Reading the interface between a minibinder and NarL

Our starting design is a helical minibinder of 65 residues, modelled against the probable transcriptional regulatory protein NarL from Flavobacteriaceae. The target sequence may represent only part of that protein.

Target: MSIQVILLDDEALITDLLSNFLQQDPAIEVKGTYNFGVAFLEAMQEATTLPDLFIIDYRIGDTDGLELLKHLRALDIQTPVILLSSHYNDSLISFIVKTGFAAFLPKNMKPSILIEVIHEVHNKGFYLLPAQFEHLREQMQVKNQPLTTDLKIALTEREVEVLHLIAQQKTGKEIADQLFISLKTVEGHKNSLFLKTGAKNVVGLIVYAVQNKLISLDEISMY

Starting design: PSEEEKKIMRRRMEKAARDRGEDIDIEDDDVEEMALIFFIHDGDGPADVPEEKIKTVVDLLFPPQ

The two are predicted to dock like this:
């Protein structure tokens, strides 16, 4: 029932403080903390059980969050990753989502927000701060005329299911496995979604889903 | 980033894709954001980013099939 998390930050004071704070929520268990990327990857390679999510600082003295995400995926570890940054910039949210992170947060954020993000990522596979969502929505409106169409009627039930899993950062293979369909069929649904919604990437699909209430707004924004 | 910096980053991203046998159409937003993340976090301009980091980002944005 508890959400198991692992923390990775090169500053032991930060991992200690975050661990102590997060464990005030009885629904959250800090399964481990790491201060070096190499030790973290070695432990994950040998692990018999994986946590529910990782919370990783962008800069880890011996590596960075992008390299860590690549290594985790190479080990076939699909655990969602929350990325923290001391050099936070809202304009990176589209890029961070596209690379496969489940959330992107400034390190100076109130720690209570991190608890909310942990719960949302666990339940939905991703989290967008209200400002991040508004940033993405504005980008979409600038690129395209805001045409109001009733596209919800045009989406099939299967397409809506695929859309939910894309919004949770699932790969095509993961979607195929979860829905008991072929990868080729998933790709067909994804192509249909892009055509029907006008979205050019997964970020556009997420914005579309929220704007058309296919994913609950309450489930996306708790901030 | 400057137009020259974007041109350098785009060329390097496209090369990383070609090295694994793909011609990928890289969006301007991806080029700009990739250049920005390495500059603000590592202090590297597009010509100075290590090649492995270019490859890592391209692999993450465009996973191999």
């Amino acid at each position: 029932m508890s959400i198991q998390v692992i923390l990775l930050d090169d500053e032991a004071l930060i991992t200690d403080l975050l661990s102590n704070f997060l464990q005030q929520d009885p629904a959250i268990e800090v399964k481990g903390t790491y201060n070096f990327g190499v030790a973290f990857l070695e432990a994950m390679q040998e692990a018999t059980t994986l946590p529910d999510l990782f919370i990783i600082d962008y800069r880890i003295g011996d590596t960075d969050g992008l390299e860590l995400l690549k290594h985790l995926r190479a080990l076939d570890i699909q655990t969602p990753v929350i990325l923290l940054s001391s050099h936070y910039n809202d304009s990176l949210i589209s890029f961070i989502v596209k690379t496969g992170f489940a959330a992107f947060l400034p390190k100076n954020m109130k720690p209570s927000i991190l608890i909310e993000v942990i719960h949302e990522v666990h339940n939905k596979g991703f989290y967008l701060l209200p400002a991040q969502f508004e940033h993405l929505r504005e980008q979409m409106q600038v690129k395209n005329q805001p045409l109001t169409t009733d596209l919800k009627i045009a989406l099939t039930e299967r397409e809506v299911e695929v859309l939910h899993l894309i919004a949770q950062q699932k790969t095509g293979k993961e979607i195929a496995d979860q829905l008991f369909i072929s990868l080729k069929t998933v790709e067909g649904h994804k192509n249909s979604l892009f055509l029907k919604t006008g979205a050019k990437n997964v970020v556009g699909l997420i914005v579309y889903a929220v704007q058309n209430k296919l994913i609950s707004l309450d489930e996306i924004s708790m901030y | 980033p400057s137009e020259e910096e974007k041109k350098i980053m785009r060329r390097r991203m496209e090369k990383a894709a070609r090295d694994r046998g793909e011609d990928i159409d890289i969006e301007d937003d991806d080029v700009e954001e990739m250049a920005l993340i390495f500059f603000i976090h590592d202090g590297d301009g597009p010509a100075d980013v290590p090649e492995e980091k270019i490859k890592t980002v391209v692999d993450l944005l465009f996973p191999p099939q």

All structures and outcomes here are computed rather than measured, so real binding may behave differently.

The binder meets the target with its second and third helices. From helix 2, L36, I37, I40 and H41 cover a patch formed by target Y58, H87, L92 and F95. From helix 3, T56, L60 and L61 lie across target L66, L69, K70, F95 and T99. Around them, acidic binder residues pair with target K70, K98 and K143. Each variant is compared with the reference, the best design so far, which at first is this starting design.

Q: What happens with M34Y, in helix 2 of the binder?

A: Predicted affinity is far lower. Binder M34 only grazes target F95, yet with tyrosine here the binder cannot be placed reliably on the target. Perhaps a rigid ring does not fit where a flexible methionine does, though there are no dependable new contacts to confirm this. We keep methionine.

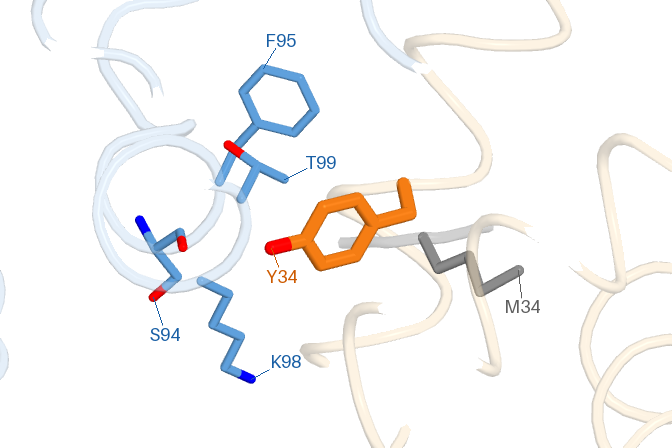
Binder mutation M34Y, with the old side chain in gray, the new one in orange, and target S94, F95, K98 and T99 in blue. Throughout, dashed lines are the polar contacts of just the one model drawn; a bond that most other predictions lack is treated as absent in the text.

Q: How about Q65K, at the binder's last residue?

A: Computed binding is essentially unchanged. Neither glutamine nor lysine settles against the target, so the added charge appears to have no partner. The reference stays.

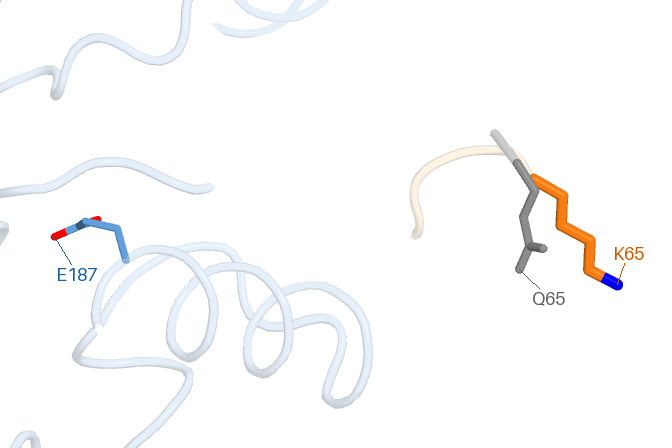
Binder mutation Q65K, shown with target E187.

Q: What does D29E do in helix 2?

A: Predicted affinity stays about level. Both acids form a salt bridge with target K143, and the longer glutamate also hydrogen bonds to target S94 and Q139. Such bonds compete with water, which may explain why they bring no clear gain. We retain D29.

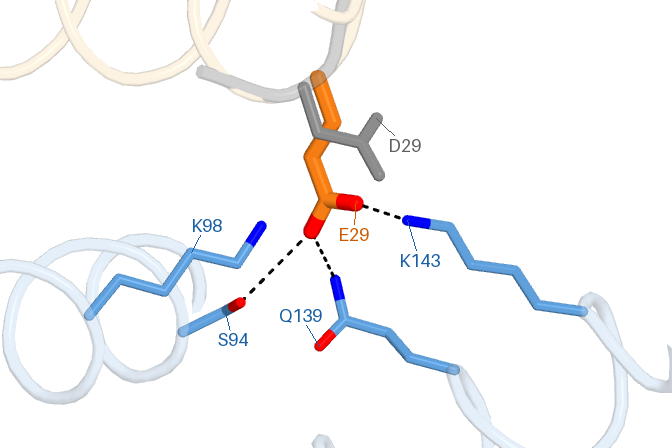
Binder mutation D29E near target S94, K98, Q139 and K143.

Q: And a charge reversal one turn along that helix, E33R?

A: Computed binding goes down sharply. Binder E33 rests against target F95 and hydrogen bonds to its backbone, whereas the arginine variant has no trustworthy bound arrangement. A long, positive side chain plausibly suits the neighbourhood of target K98 poorly. Glutamate stays.

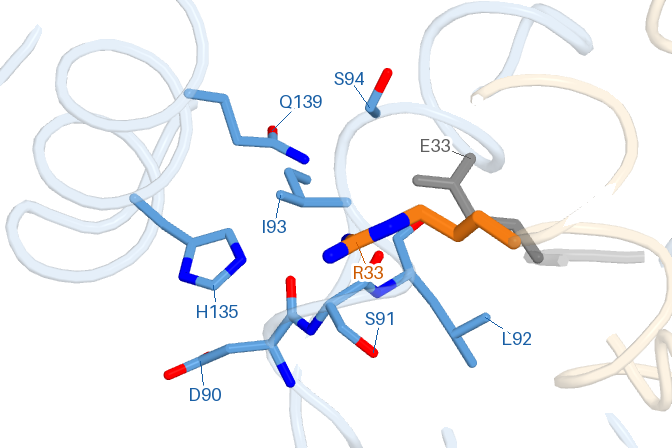
Binder mutation E33R, laid onto the reference pose, with target D90, S91, L92, I93, S94, H135 and Q139.

Q: What follows from I37F, also in helix 2?

A: Predicted affinity is far higher. Isoleucine touches target Y58, L92 and F95; phenylalanine keeps these partners and also reaches L66 and I96. The larger ring seems to fill this hydrophobic hollow more completely.

Nearby, binder E33 exchanges its bond to the backbone of target F95 for a salt bridge with target K98. Binder I40 now meets target N89, and binder D42 meets target Y58. The I37F variant becomes the reference.

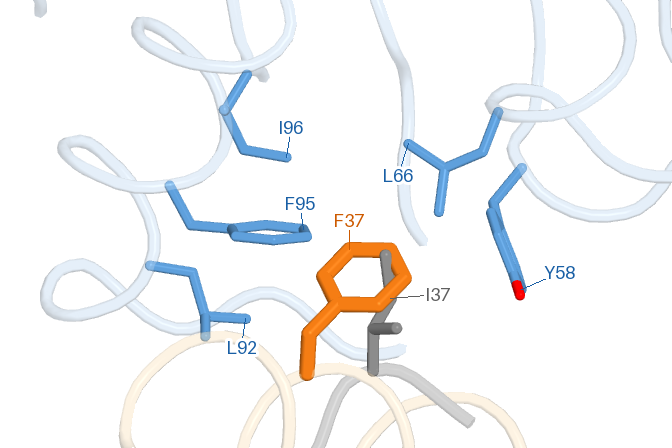
Binder mutation I37F among target Y58, L66, L92, F95 and I96.

Q: What of E27D+D29E, in helix 2 and the loop leading into it?

A: There is little change in computed binding. In the current reference, binder E27 forms a salt bridge with target K143, which the shorter aspartate only brushes. Binder position 29 moves the other way, from faint contact to salt bridges with target K98 and K143 and a hydrogen bond to Q139. Binder E52 also pairs with target K70. These exchanges may cancel, or may each be worth little. Neither mutation is kept.

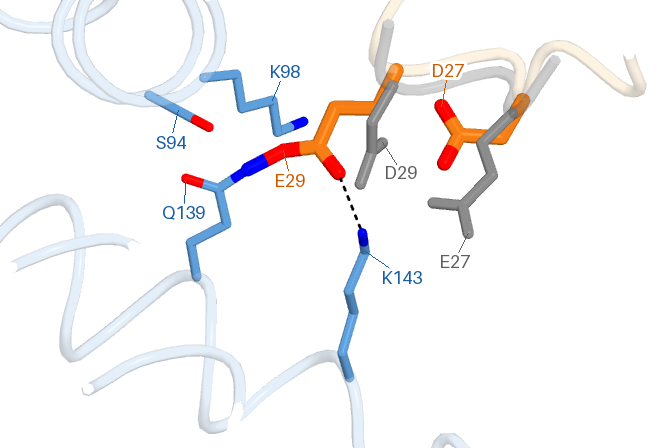
Binder mutations E27D+D29E beside target S94, K98, Q139 and K143.

Q: How does L36I+T56Y fare, with one mutation in helix 2 and one in helix 3?

A: Its predicted affinity is much lower. Binder position 36 touches target L92 either way. At binder position 56, tyrosine still lies against target L66, E67 and K70, but its hydrogen bond goes to D64 instead of E67. Elsewhere, binder E33 loses its salt bridge with target K98, and binder I40 leaves target N89. The bulky ring may shift the binder, but we cannot separate the two mutations, and both are dropped.

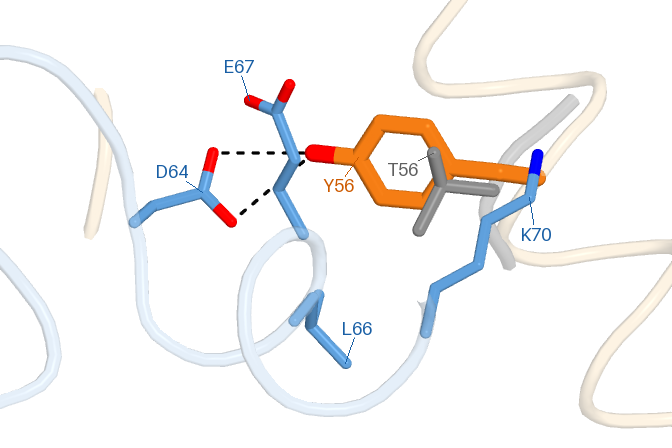
Binder mutation T56Y with target D64, L66, E67 and K70.

Q: What do we get from L60K, in helix 3?

A: Computed binding goes down steeply. Binder L60 nestles among target L66, L69, K70 and T99, with a backbone hydrogen bond to target K200. With lysine, the prediction fails to settle on a convincing complex. The likely cost is putting a charge on a largely nonpolar patch, next to a target lysine. Leucine remains.

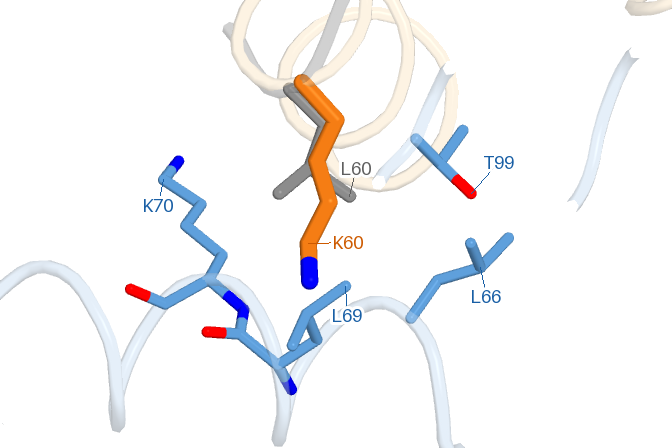
Binder mutation L60K, superimposed on the reference pose, with target L66, L69, K70 and T99.

Q: What is the effect of E27K, a charge reversal in the loop before helix 2?

A: Predicted affinity hardly moves. Binder E27 gives up its salt bridge with target K143, and lysine finds no lasting partner. That pairing at the rim therefore looks dispensable. The reference is unchanged.

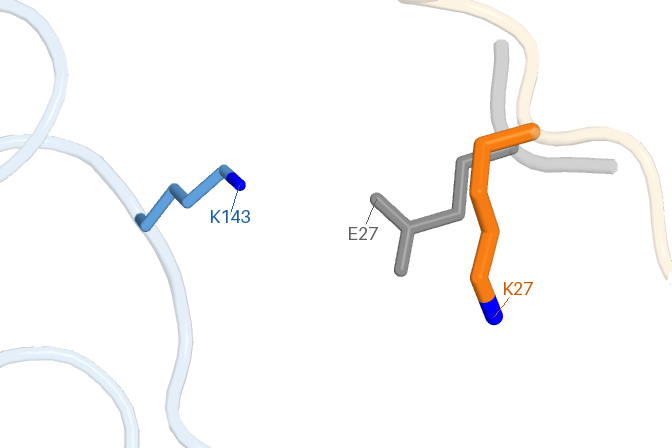
Binder mutation E27K and target K143.

Q: Where does F39E+V57A, spanning helices 2 and 3, take us?

A: Computed binding goes up, and this variant becomes the reference. Binder position 39 makes no persistent contact with the target before or after, while alanine at 57 keeps only a trace of valine's contact with target F95. Binder L61 now reaches F95, binder H41 leaves target H87, and binder E52 no longer sits close to the like charge of target E67. Relief of that repulsion might help, but the contacts do not clearly explain the gain or tell us which mutation supplies it.

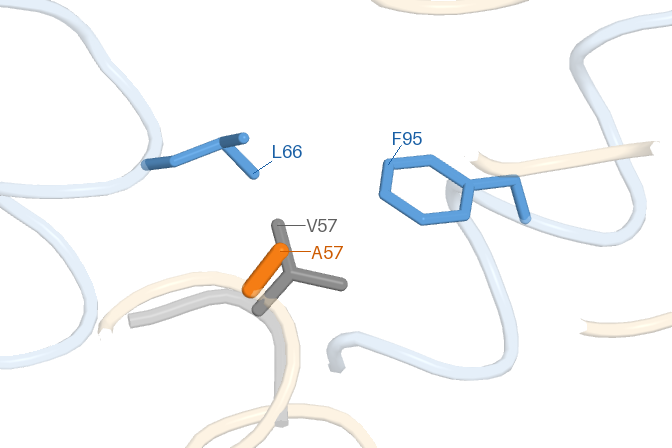
Binder mutation V57A near target L66 and F95.

Q: What about L61W+P63F, in helix 3 and the tail beyond it?

A: Predicted affinity ends up far lower. Tryptophan retains leucine's contacts with target F95, K98 and T99 and adds a hydrogen bond to T99. However, binder positions 60, 61 and 63 all lose their hold on target K200. Farther away, binder F37 parts from target I96, and binder E33 from target F95. The added bulk may disturb how the binder sits, though either mutation could be responsible. We keep neither.

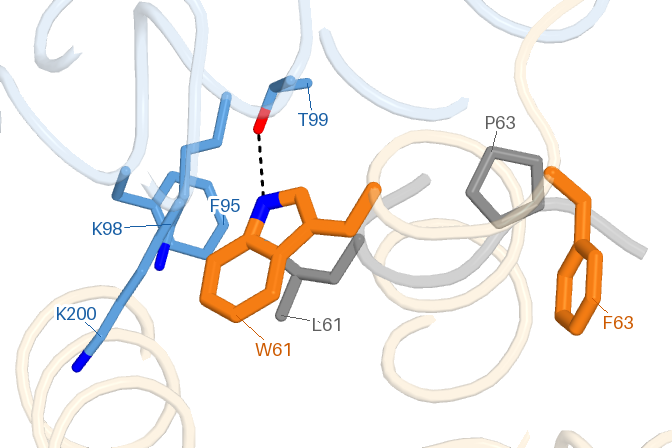
Binder mutations L61W+P63F with target F95, K98, T99 and K200.

Q: Back in helix 2, how does F37L compare?

A: Computed binding goes down. Leucine reaches target Y58, L66, L92 and F95, but misses I96. Binder F38 also loses target L66, and binder E33 trades its links to target S94 and K98 for the backbone of F95. Together with the earlier isoleucine, this suggests that the hollow suits an aromatic ring better than a smaller, branched side chain. F37 stays.

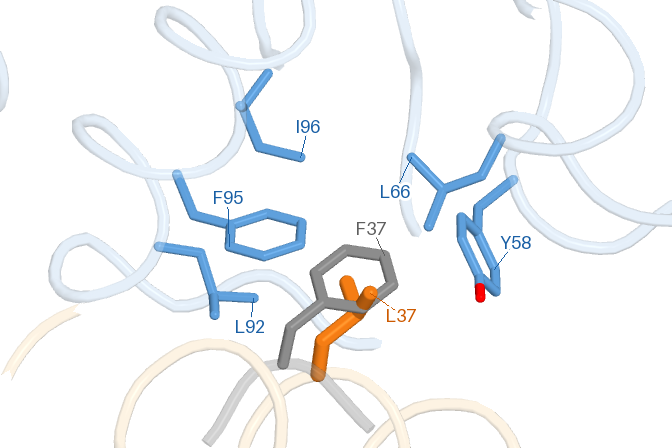
Binder mutation F37L among target Y58, L66, L92, F95 and I96.

Q: What happens when helices 2 and 3 each receive a glutamine, in E33Q+T56Q?

A: Predicted affinity is much lower. Binder Q33 still touches target F95, but a hydrogen bond to the backbone of target S91 replaces the K98 salt bridge and the bonds to S94 and Q139. Binder Q56 loses threonine's contact with target L66 and its hydrogen bond to E67. Binder I40 also slips off target L92. Either mutation could account for the result, and the reference stands.

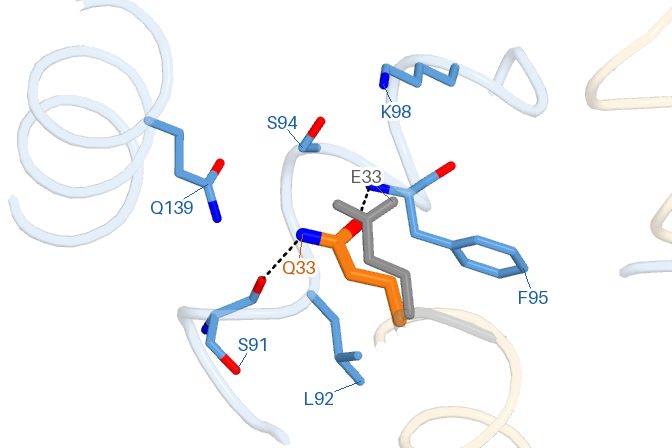
Binder mutation E33Q with target S91, L92, S94, F95, K98 and Q139.

Q: What does H41W do, near the end of helix 2?

A: Computed binding goes down a long way. Histidine lies against target Y58 and S85 and hydrogen bonds to S85. Tryptophan loses that bond while extending to target L83, L92 and F104. Its neighbours lose ground too: binder F38 leaves target L66, binder I40 leaves target H87, and binder D42 loses its hydrogen bond to target Y58. The large, rigid ring probably gains its reach at the expense of the surrounding fit. It is not carried forward.

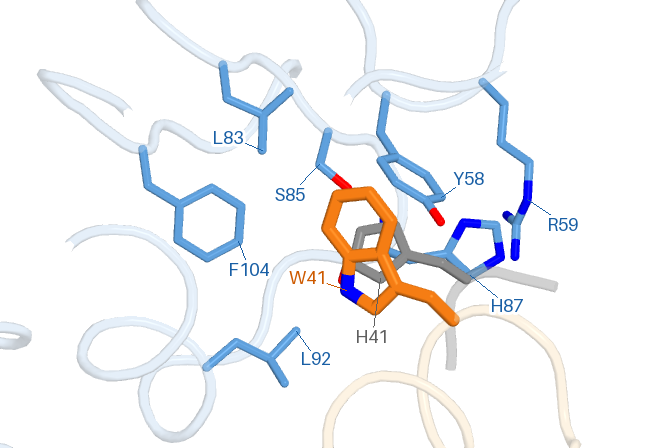
Binder mutation H41W among target Y58, R59, L83, S85, H87, L92 and F104.

Q: And T56R, in helix 3?

A: Predicted affinity is far lower. Arginine keeps threonine's contacts with target L66, E67 and K70 and turns the hydrogen bond with E67 into a salt bridge, so the contacts alone do not explain the loss. Every variant with a larger residue here has fared badly, and this one isolates the position, suggesting that space is limited. We keep threonine.

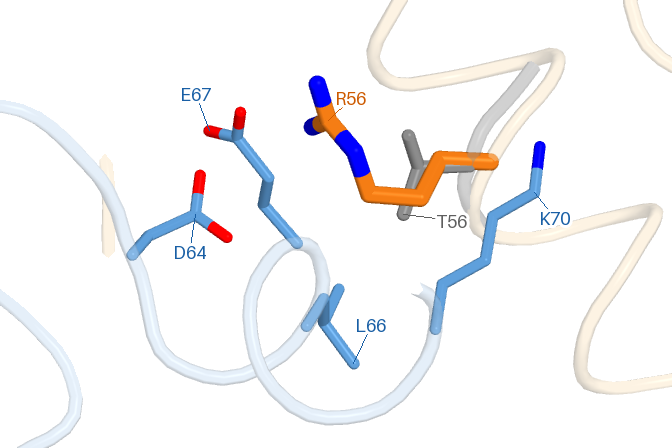
Binder mutation T56R beside target D64, L66, E67 and K70.

Q: How does H41M turn out, in helix 2?

A: Computed binding goes up. Methionine gives up histidine's hydrogen bond to target S85 and the backbone hydrogen bond to target R59. It still touches target Y58 and S85, and adds H87, L92 and F104. Tryptophan also reaches L92 and F104, so the difference may be that a slim, flexible chain gets there without displacing its neighbours. This variant is our new reference.

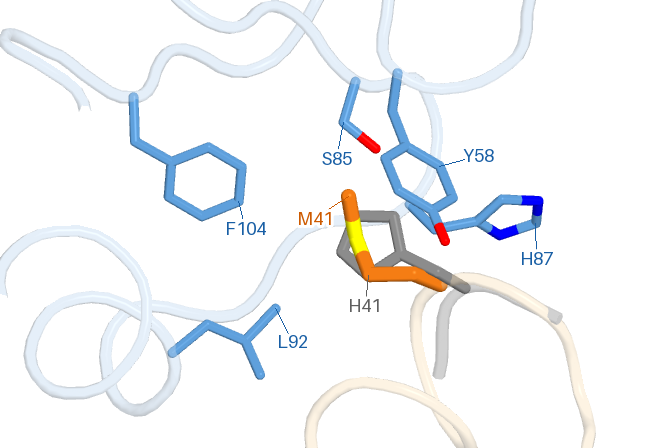
Binder mutation H41M among target Y58, S85, H87, L92 and F104.

Q: What does L60K do in helix 3 of this reference?

A: Predicted affinity is again far lower. This time there is a bound arrangement to inspect: lysine keeps target L69 and T99 but loses L66 and K70. Binder D59 also loses its salt bridge with target K70, and binder F38 its contact with target L66. This supports the inference that the site needs a nonpolar side chain, and leucine stays.

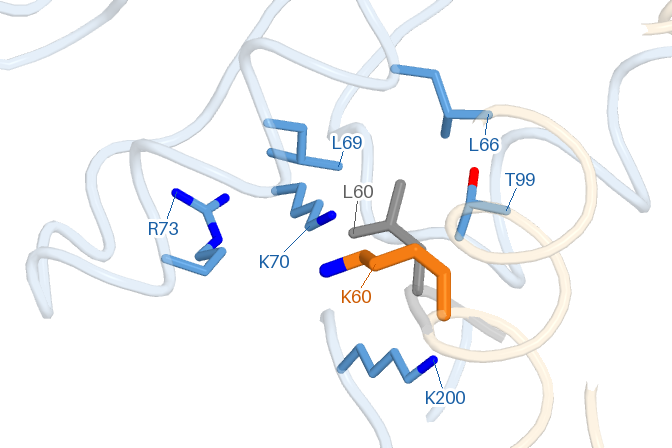
Binder mutation L60K with target L66, L69, K70, R73, T99 and K200.

Q: What comes of K7R, in helix 1?

A: Computed binding remains about the same. Neither side chain engages the target, and the positive charge is conserved. The mutation is not retained.

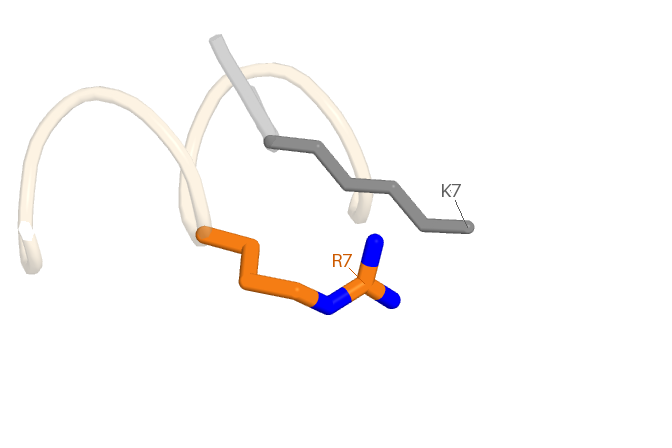
Binder mutation K7R, with no target residue near enough to be drawn.

The best design overall carries I37F+F39E+H41M+V57A. Its predicted affinity is far higher than that of the starting design, and its interface is modelled with confidence.

Final design: PSEEEKKIMRRRMEKAARDRGEDIDIEDDDVEEMALFFEIMDGDGPADVPEEKIKTAVDLLFPPQ

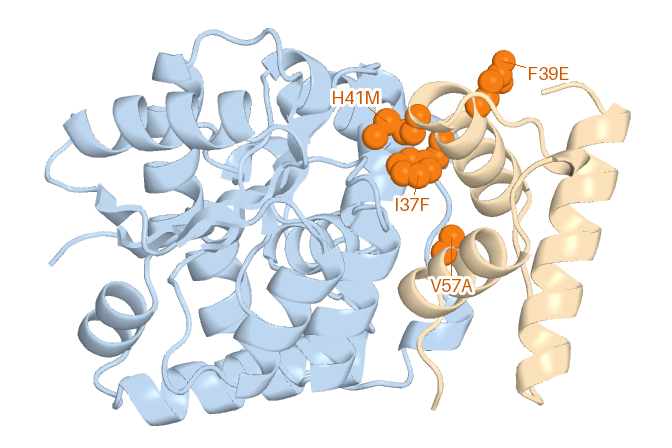
The whole final complex, with the target in pale blue, the binder in pale orange, and side chains that differ from the start as orange spheres.

What, then, does this target want from a binder? The predictions favor a closely fitted hydrophobic centre on helix 2. At binder position 37, phenylalanine does better than isoleucine or leucine against target Y58, L66, L92, F95 and I96. At binder position 41, flexible methionine does better than histidine or tryptophan, extending toward target L92 and F104. On helix 3, they favor nonpolar leucine at 60, facing target L66 and L69, and compact threonine at 56.

Among the binder's charged residues, the predictions favor keeping glutamate at 33, near target S94, K98 and Q139, while the changes tried at binder positions 7, 27, 29 and 65 matter little. F39E+V57A is favored, and L61W+P63F disfavored, only as a pair. The things to avoid in the binder are positive charge at 33 or 60 and bulky replacements at 34, 41 or 56, even when the larger side chain offers new contacts of its own.